# Tuning an antibody Fv against an ArsR-type helix-turn-helix protein

The target is an HTH ArsR-type domain-containing protein from an unclassified Chloroflexota bacterium.

Target sequence: MSTDEVIERYRAHADICKVLTDPKRLMVLDALRGGERSVGELAAALGIMLPNASQHLAVLRSAGLVDGRRVGTSVLYRLAEPGIVEACDIIHAIVERRLEARPPIPVASAAAPADPVTTAISEVTAS

Starting Fv: VH: EVQLQQSGAELVRPGALVKLSCKASGFTYTKVYIHWVKQRPEQGLEWIGWINRLHGMTIYDPRFRGKASITADTSSNTAYLQLSSLTSEDAAVYYCATGHPYRASLMAYWGQGTTLTVSA VL: DIQMTQSPSSLFASLGGKVTITCKASQDIRSYLAWFQHKPGKGPRLLIHYASKLQPGIPSRFSGSGSGRDYSFSISNLEPEDIATYYCLQYFNGFTFGGGTKLEIK

Predicted starting complex, target first:
Amino acid sequence: MSTDEVIERYRAHADICKVLTDPKRLMVLDALRGGERSVGELAAALGIMLPNASQHLAVLRSAGLVDGRRVGTSVLYRLAEPGIVEACDIIHAIVERRLEARPPIPVASAAAPADPVTTAISEVTAS
Amino acid sequence: EVQLQQSGAELVRPGALVKLSCKASGFTYTKVYIHWVKQRPEQGLEWIGWINRLHGMTIYDPRFRGKASITADTSSNTAYLQLSSLTSEDAAVYYCATGHPYRASLMAYWGQGTTLTVSA
Amino acid sequence: DIQMTQSPSSLFASLGGKVTITCKASQDIRSYLAWFQHKPGKGPRLLIHYASKLQPGIPSRFSGSGSGRDYSFSISNLEPEDIATYYCLQYFNGFTFGGGTKLEIK
């Protein structure tokens, strides 16, 4: 294998990694783990506008990471390469290990953001 | 080590609603998928759906749309399965399951199961 | 979408013997297949993932193979504790269990 062929293999690898540098695109991949979703479902779930979700899907499709298929008037998207989310899981585990190693957040700070919904639910259920 | 503790057996009337729980422990507040699986003796295991606890997105098998609702409470590390309009076909053992951090989609850890009985 | 056909639905075998269970997918699942053991009163136990990768702590007498649409699971040197129902699961796109195989030892 020539040096140029080796570099081209690494360029292809780097191109996939470049696609993974957007948090919303990572969330799109994550949302597709369990099955197919429409662009509308993805946009709603991620709290983004439909054109933005479509752009993310277009980038992912161009990179070969998702496929779309037409069902009636909708396009359903799915992972073309489920292995990509396994790679992301390894990276996520590294991130989580780093967060666990950080000093604890001061008690006052952690107490102050107590979930208002959980507090309200507790008050209702206590009666 | 990851543990999933499910709520106790339920006896309910047809047409009623029930909410089953699954509390996860043994890992930090991280991205965790909680699956729900139905088991009837003659039909085997059926995947109901799952929830990503981080952003709350759910996916259901088409057979359970309108029947099942999966939610999660991140503060208590608990996922819930709500079943509505109960019939005898809903009587089953229900399991929750979750994945390993490096293989989050893979059902590596399972709860003990919750028996649901539907009586007229 | 992806359907899993598992066979046989039940089988009888002798202690010390070998059994083989098959699963066929309706489309290429690229080895995204797991095998589970299920005993009454307990949650299922993951034995194998990615068609052939043994989970930690699972005895080597359990094995899996296959690719594409066709997958096999084998238990050699059968022991009484192997009495269970076994399921395949595809996780390539969504999640689909096979119909299960009830193993009885005579």
């Amino acid at each position: 294998m020539s040096t140029d062929e080796v570099i081209e293999r690494y360029r292809a690898h780097a191109d996939i990694c470049k696609v993974l540098t957007d948090p919303k695109r990572l969330m799109v991949l994550d949302a597709l783990r369990g099955g197919e979703r429409s662009v509308g479902e993805l946009a709603a779930a991620l709290g983004i506008m439909l054109p933005n979700a479509s752009q993310h899907l277009a980038v992912l499709r161009s990179a070969g990471l998702v496929d779309g298929r037409r069902v009636g008037t909708s396009v359903l998207y799915r992972l073309a390469e489920p292995g990509i989310v396994e790679a992301c899981d390894i990276i996520h585990a590294i991130v989580e290990r780093r967060l666990e190693a950080r000093p604890p957040i001061p008690v006052a700070s952690a107490a102050a953001p107590a979930d208002p919904v959980t507090t309200a639910i507790s008050e209702v259920t206590a009666s | 080590e990851v543990q999933l503790q499910q709520s106790g057996a339920e006896l309910v009337r047809p047409g009623a609603l029930v909410k089953l729980s699954c509390k996860a422990s043994g890992f930090t507040y991280t991205k965790v998928y909680i699956h729900w699986v139905k088991q009837r003796p003659e039909q085997g295991l059926e995947w109901i759906g799952w929830i990503n606890r981080l952003h709350g997105m759910t996916i259901y098998d088409p057979r359970f749309r309108g029947k099942a609702s999966i939610t999660a409470d991140t503060s208590s590390n608990t996922a819930y399965l709500q079943l509505s309009s109960l019939t005898s076909e809903d009587a089953a053992v229900y399991y929750c399951a979750t994945g390993h951090p490096y293989r989050a989609s893979l059902m590596a850890y399972w709860g003990q199961g919750t028996t649901l009985t539907v009586s007229a | 979408d992806i359907q899993m056909t598992q066979s046989p639905s039940s089988l009888f075998a002798s202690l010390g013997g070998k059994v083989t269970i098959t699963c066929k997918a309706s489309q290429d699942i690229r080895s995204y297949l797991a095998w589970f053991q299920h005993k009454p009163g307990k949650g299922p136990r993951l034995l194998i993932h990615y068609a052939s990768k043994l989970q930690p702590g699972i005895p080597s007498r359990f094995s899996g193979s296959g690719s594409g649409r066709d997958y096999s699971f084998s238990i050699s040197n059968l022991e009484p504790e192997d009495i269970a129902t076994y399921y395949c699961l595809q996780y390539f796109n969504g999640f689909t269990f096979g119909g299960g195989t009830k193993l009885e030892i005579k």

The site combines a stretch from Met27 to Leu46, including the Arg33–Arg37 loop, with a strand, loop and acid-rich helix running from Arg78 to Glu100. Antibody residues are prefixed H: (heavy) or L: (light) and numbered sequentially along each chain; unprefixed residues are the target's. All structures and binding changes here were computed, not measured. Each design was compared with the parent sequence, the best one up to that point.

## 1. H:H55N/L:F92P

This pair was predicted to boost binding and became the parent sequence. In CDR-H2, H:His55 had rested against Met27, whereas asparagine found no stable partner. In CDR-L3, proline kept the contact that L:Phe92 had made with Pro82 and added a backbone-to-backbone hydrogen bond with Gly34. The pose shifted, and L:Asn93 gained a bond to the Leu79 backbone, while H:Tyr33 lost one to the Asp30 backbone. This comparison alone could not credit either mutation.

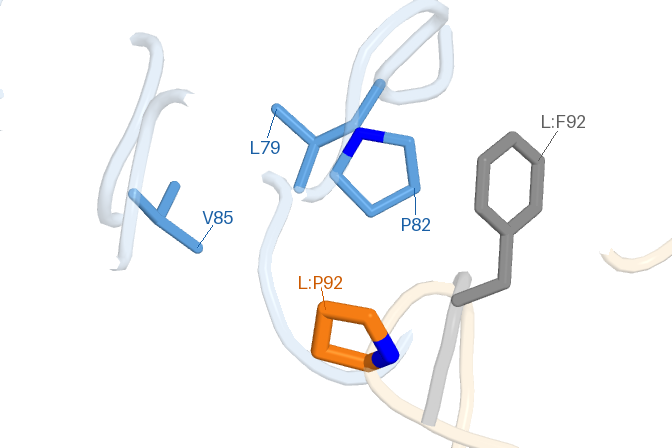
L:F92P near Leu79, Pro82 and Val85, with the old side chain gray, the new one orange and target residues blue. Throughout, dashed lines are the polar contacts of just the one model drawn; the text follows the consensus of the predictions, so the two can differ.

## 2. H:Y29K/H:R103Y

Predicted binding was weaker with these two mutations. In CDR-H1, lysine lay against Glu100, which H:Tyr29 had only grazed. In CDR-H3, tyrosine brushed Glu86 and Asp89 just as H:Arg103 had. Removing a positive charge near those acids may have hurt, but the two effects were not separated.

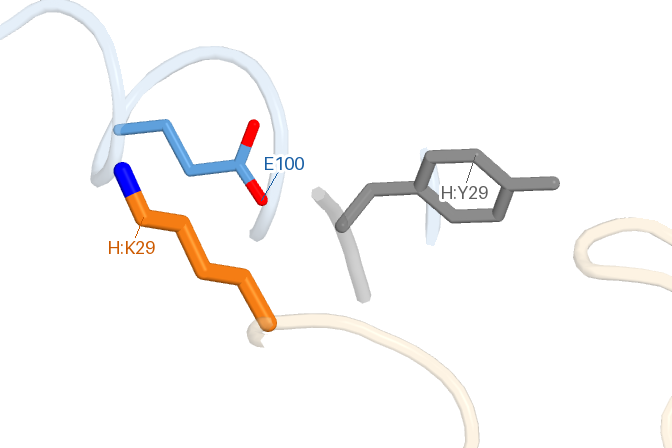
H:Y29K beside Glu100.

## 3. H:T30S

H:T30S left predicted binding essentially unchanged and was not kept. In CDR-H1, threonine had packed against Glu96, and serine hydrogen-bonded to it instead. Either small hydroxyl side chain seemed to suit this acidic neighbor.

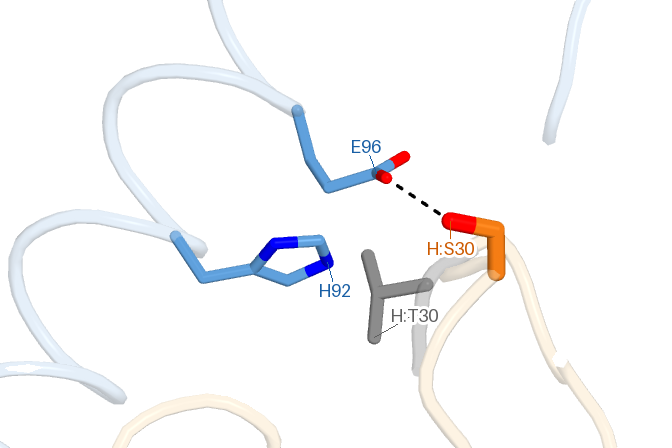
H:T30S with His92 and Glu96.

## 4. H:Y33F

H:Y33F brought a predicted gain and joined the parent sequence. This CDR-H1 tyrosine had hydrogen-bonded to Asp30 and leaned on Arg33; phenylalanine packed against both. H:Trp50 gained a bond to the Arg33 backbone, and H:Thr30 bonded through its own backbone to Glu96. The ring apparently mattered more than the hydroxyl, whose bond may not have repaid the cost of shedding water.

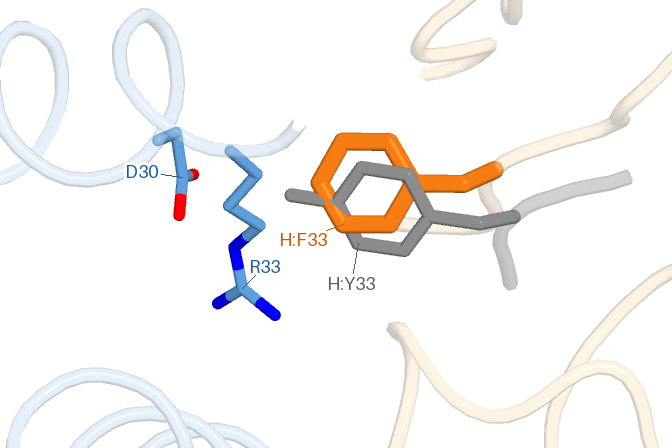
H:Y33F against Asp30 and Arg33.

## 5. H:K31S

H:K31S was predicted to diminish binding. From CDR-H1, lysine had formed salt bridges with Asp30 and Asp89 and touched His92, linking both halves of the site despite the like charge of nearby Arg33. Serine, short and neutral, held none of these contacts, which probably explained the loss. The pose also moved, and H:Thr30 lost its bonds to Glu96.

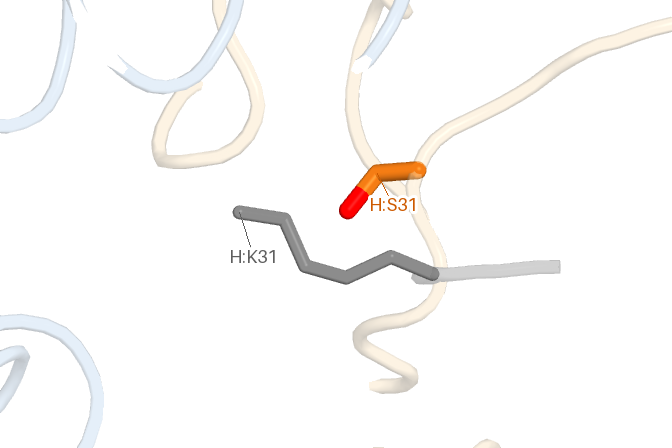
H:K31S, with no target residue near enough to be drawn.

## 6. L:R30L

With L:R30L, predicted binding stayed about level, so the parent sequence stood. The CDR-L1 arginine had made a salt bridge with Glu81 and a hydrogen bond to the Ala80 backbone. Leucine settled against Pro82 instead, and L:Tyr32 reached Glu86. The new packing may have offset the lost polar contacts.

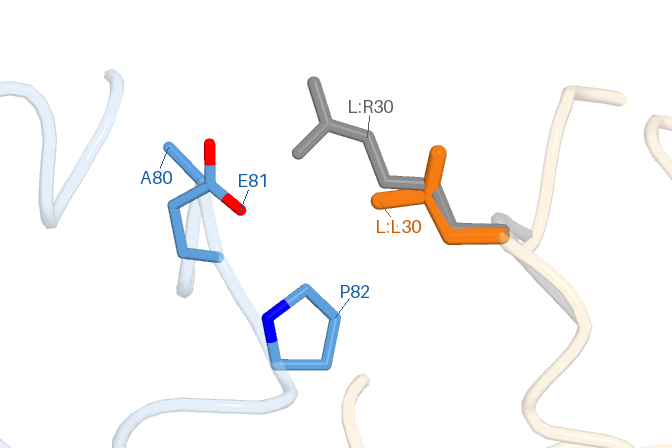
L:R30L alongside Ala80, Glu81 and Pro82.

## 7. L:Y32G

The L:Y32G design ranked lower. This CDR-L1 tyrosine had covered Pro82 and Gly83 and hydrogen-bonded to the Gly83 backbone, while glycine made no lasting contact. Proline and glycine offer a good surface for an aromatic ring, and uncovering it likely outweighed a new bond from the H:Lys31 backbone to Glu96.

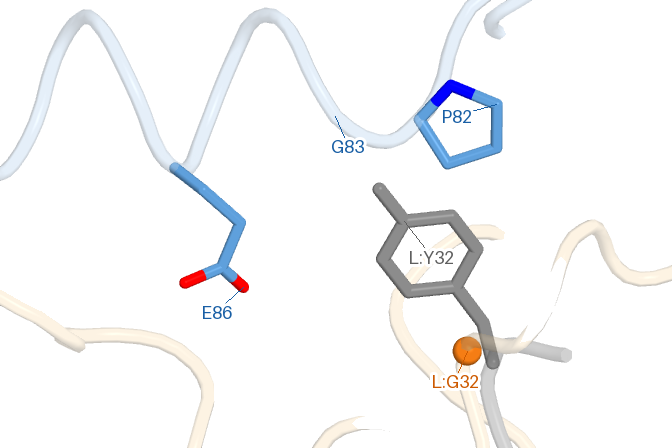
L:Y32G near Pro82, Gly83 and Glu86.

## 8. L:N93F

L:N93F made little difference to predicted binding and was set aside. In CDR-L3, asparagine had touched Leu79 and bonded to its backbone. Phenylalanine packed against Pro82 and formed a main-chain hydrogen bond with Gly35, while L:Tyr32 traded its packing on Gly83 for contacts with Glu86. The two arrangements appeared roughly equivalent.

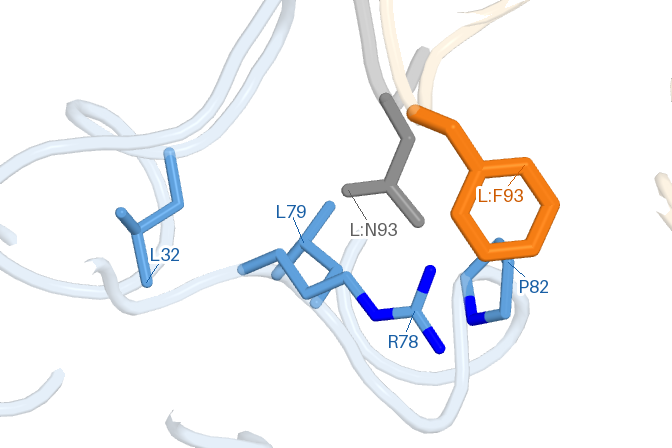
L:N93F among Leu32, Arg78, Leu79 and Pro82.

## 9. H:R103S

A predicted loss followed H:R103S. Serine hydrogen-bonded to Glu86, although arginine had only skimmed Glu86 and Asp89. Elsewhere, H:Trp50 lost its bond to the Arg33 backbone. Charge acts over a distance, so arginine may have offered this acidic patch more than a single neutral hydrogen bond could.

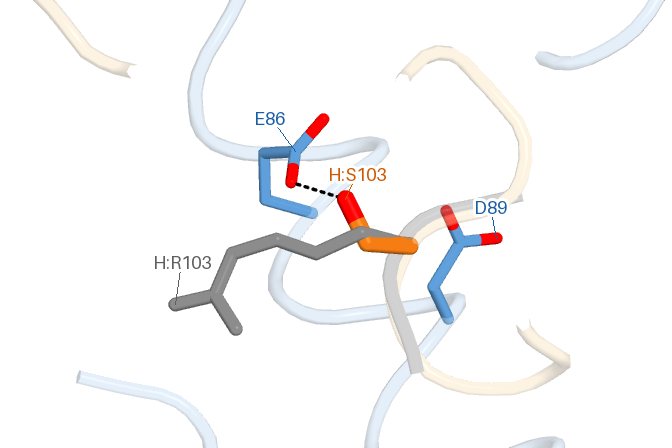
H:R103S facing Glu86 and Asp89.

## 10. H:N52L

Predicted binding was improved by H:N52L, which was carried forward. At this CDR-H2 position, asparagine and leucine both made only glancing contact with Asp30, so direct contacts did not explain the gain. H:Ile59 newly packed against Ala31, and the H:Tyr60 backbone bonded to Arg37, suggesting that leucine helped seat the surrounding loop.

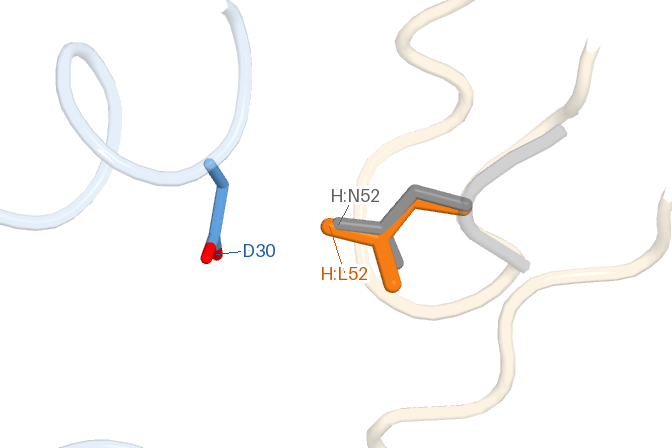
H:N52L next to Asp30.

## 11. H:Y29K/L:Y91K

Predicted binding was far weaker for this combination. H:Lys29 lay against Glu96, as tyrosine had. In CDR-L3, L:Lys91 formed a salt bridge with Glu86, which L:Tyr91 had scarcely reached. However, the H:Thr30 backbone bond to Glu96, the H:Trp50 packing on Arg33 and the H:Tyr60 bond to Arg37 all disappeared. Either tyrosine may have supported the loops, but neither was replaced alone.

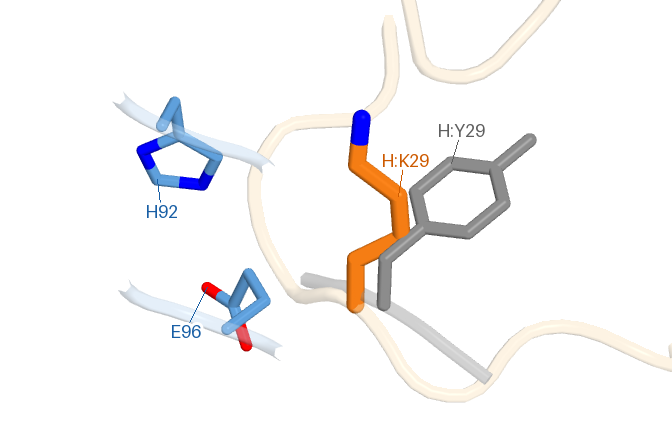
H:Y29K with His92 and Glu96.

## 12. H:R103G

H:R103G reduced predicted binding. Arginine packed against Glu86 in this parent sequence, whereas glycine merely grazed Asp89. The pose shifted, and H:Thr30 lost its packing against Glu96. Like the tyrosine and serine designs, this one fit a preference for a long, positive side chain here, although glycine may also have loosened CDR-H3.

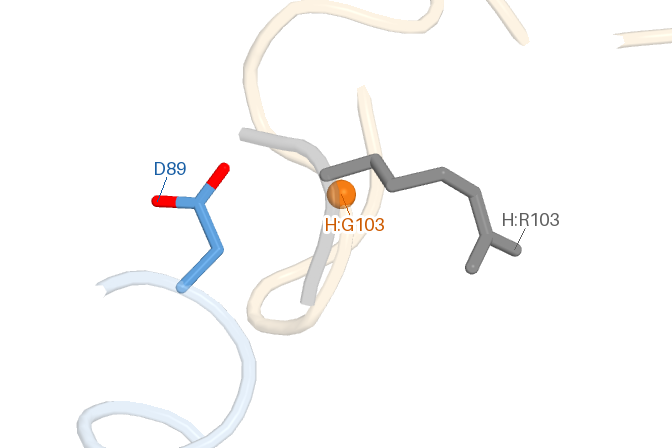
H:R103G near Asp89.

## 13. L:P92F

The reversion L:P92F ranked lower than the parent sequence. Phenylalanine touched both Arg78 and Pro82 but lacked proline's backbone bond with Gly34. H:Trp50 lost its hold on Arg33, and H:Tyr29 left Glu96, despite some new contacts elsewhere. This isolated a benefit of proline in this background, plausibly because its rigid ring positioned the CDR-L3 backbone.

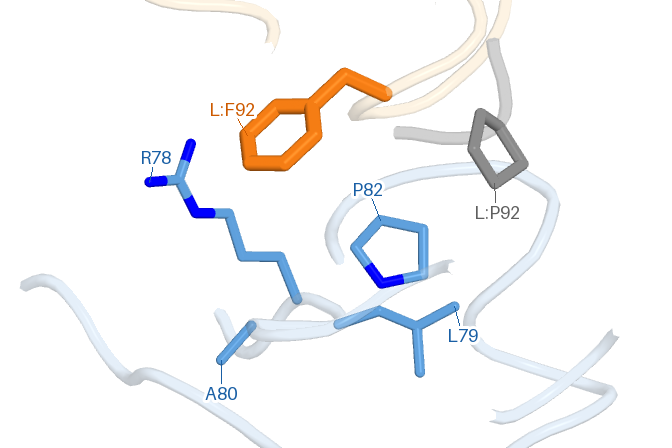
L:P92F with Arg78, Leu79, Ala80 and Pro82.

## 14. H:I59V

Predicted binding hardly moved with H:I59V, and isoleucine was retained. In CDR-H2, it had packed against Ala31 and Arg37, while the shorter valine touched Gly34. H:Phe33 and H:Met57 lost contact with Asp30, and H:Tyr60 lost its bond to Arg37. The contacts did not reveal why these losses cost so little.

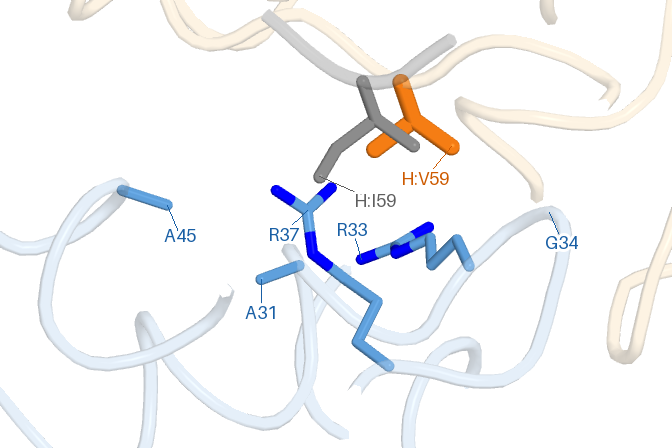
H:I59V amid Ala31, Arg33, Gly34, Arg37 and Ala45.

## What the predictions favor

The best design carried H:Y33F/H:N52L/H:H55N/L:F92P. It ranked far higher than the starting Fv, and its interface was predicted with confidence.

Final Fv: VH: EVQLQQSGAELVRPGALVKLSCKASGFTYTKVFIHWVKQRPEQGLEWIGWILRLNGMTIYDPRFRGKASITADTSSNTAYLQLSSLTSEDAAVYYCATGHPYRASLMAYWGQGTTLTVSA VL: DIQMTQSPSSLFASLGGKVTITCKASQDIRSYLAWFQHKPGKGPRLLIHYASKLQPGIPSRFSGSGSGRDYSFSISNLEPEDIATYYCLQYPNGFTFGGGTKLEIK

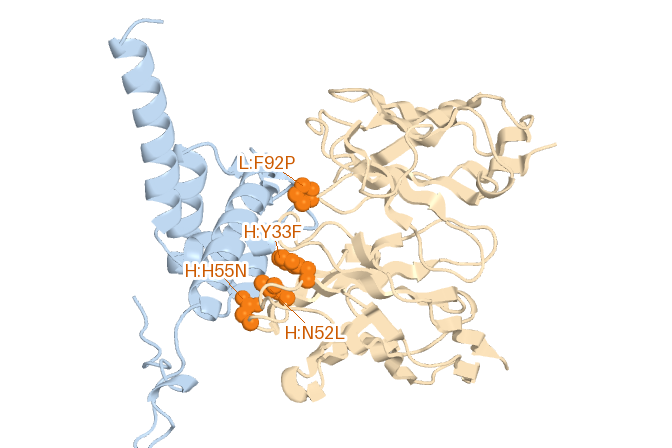
The final complex, with the target pale blue, the antibody pale orange and the mutated side chains as orange spheres.

The predictions favor positive side chains facing the target's acids: H:Lys31 between Asp30 and Asp89, and H:Arg103 near Glu86. They favor aromatic rings at H:Phe33, against Asp30 and Arg33, and at L:Tyr32, over Pro82 and Gly83. Proline suits L:92, where the backbone meets Gly34, and leucine suits H:52, apparently indirectly. H:Trp50 on Arg33 and H:Tyr102 on Ile90 and Ala93 also lined the modelled interface but were never varied, and H:Asn55 was never tested alone.

H:30, H:59, L:30 and L:93 each tolerated the one alternative tried. The predictions argue against trimming H:Lys31, H:Arg103 or L:Tyr32 to small residues, and against both combinations that replaced H:Tyr29 with lysine. Even on this acidic surface, a new salt bridge or hydrogen bond did not ensure a predicted gain when established contacts were lost with it.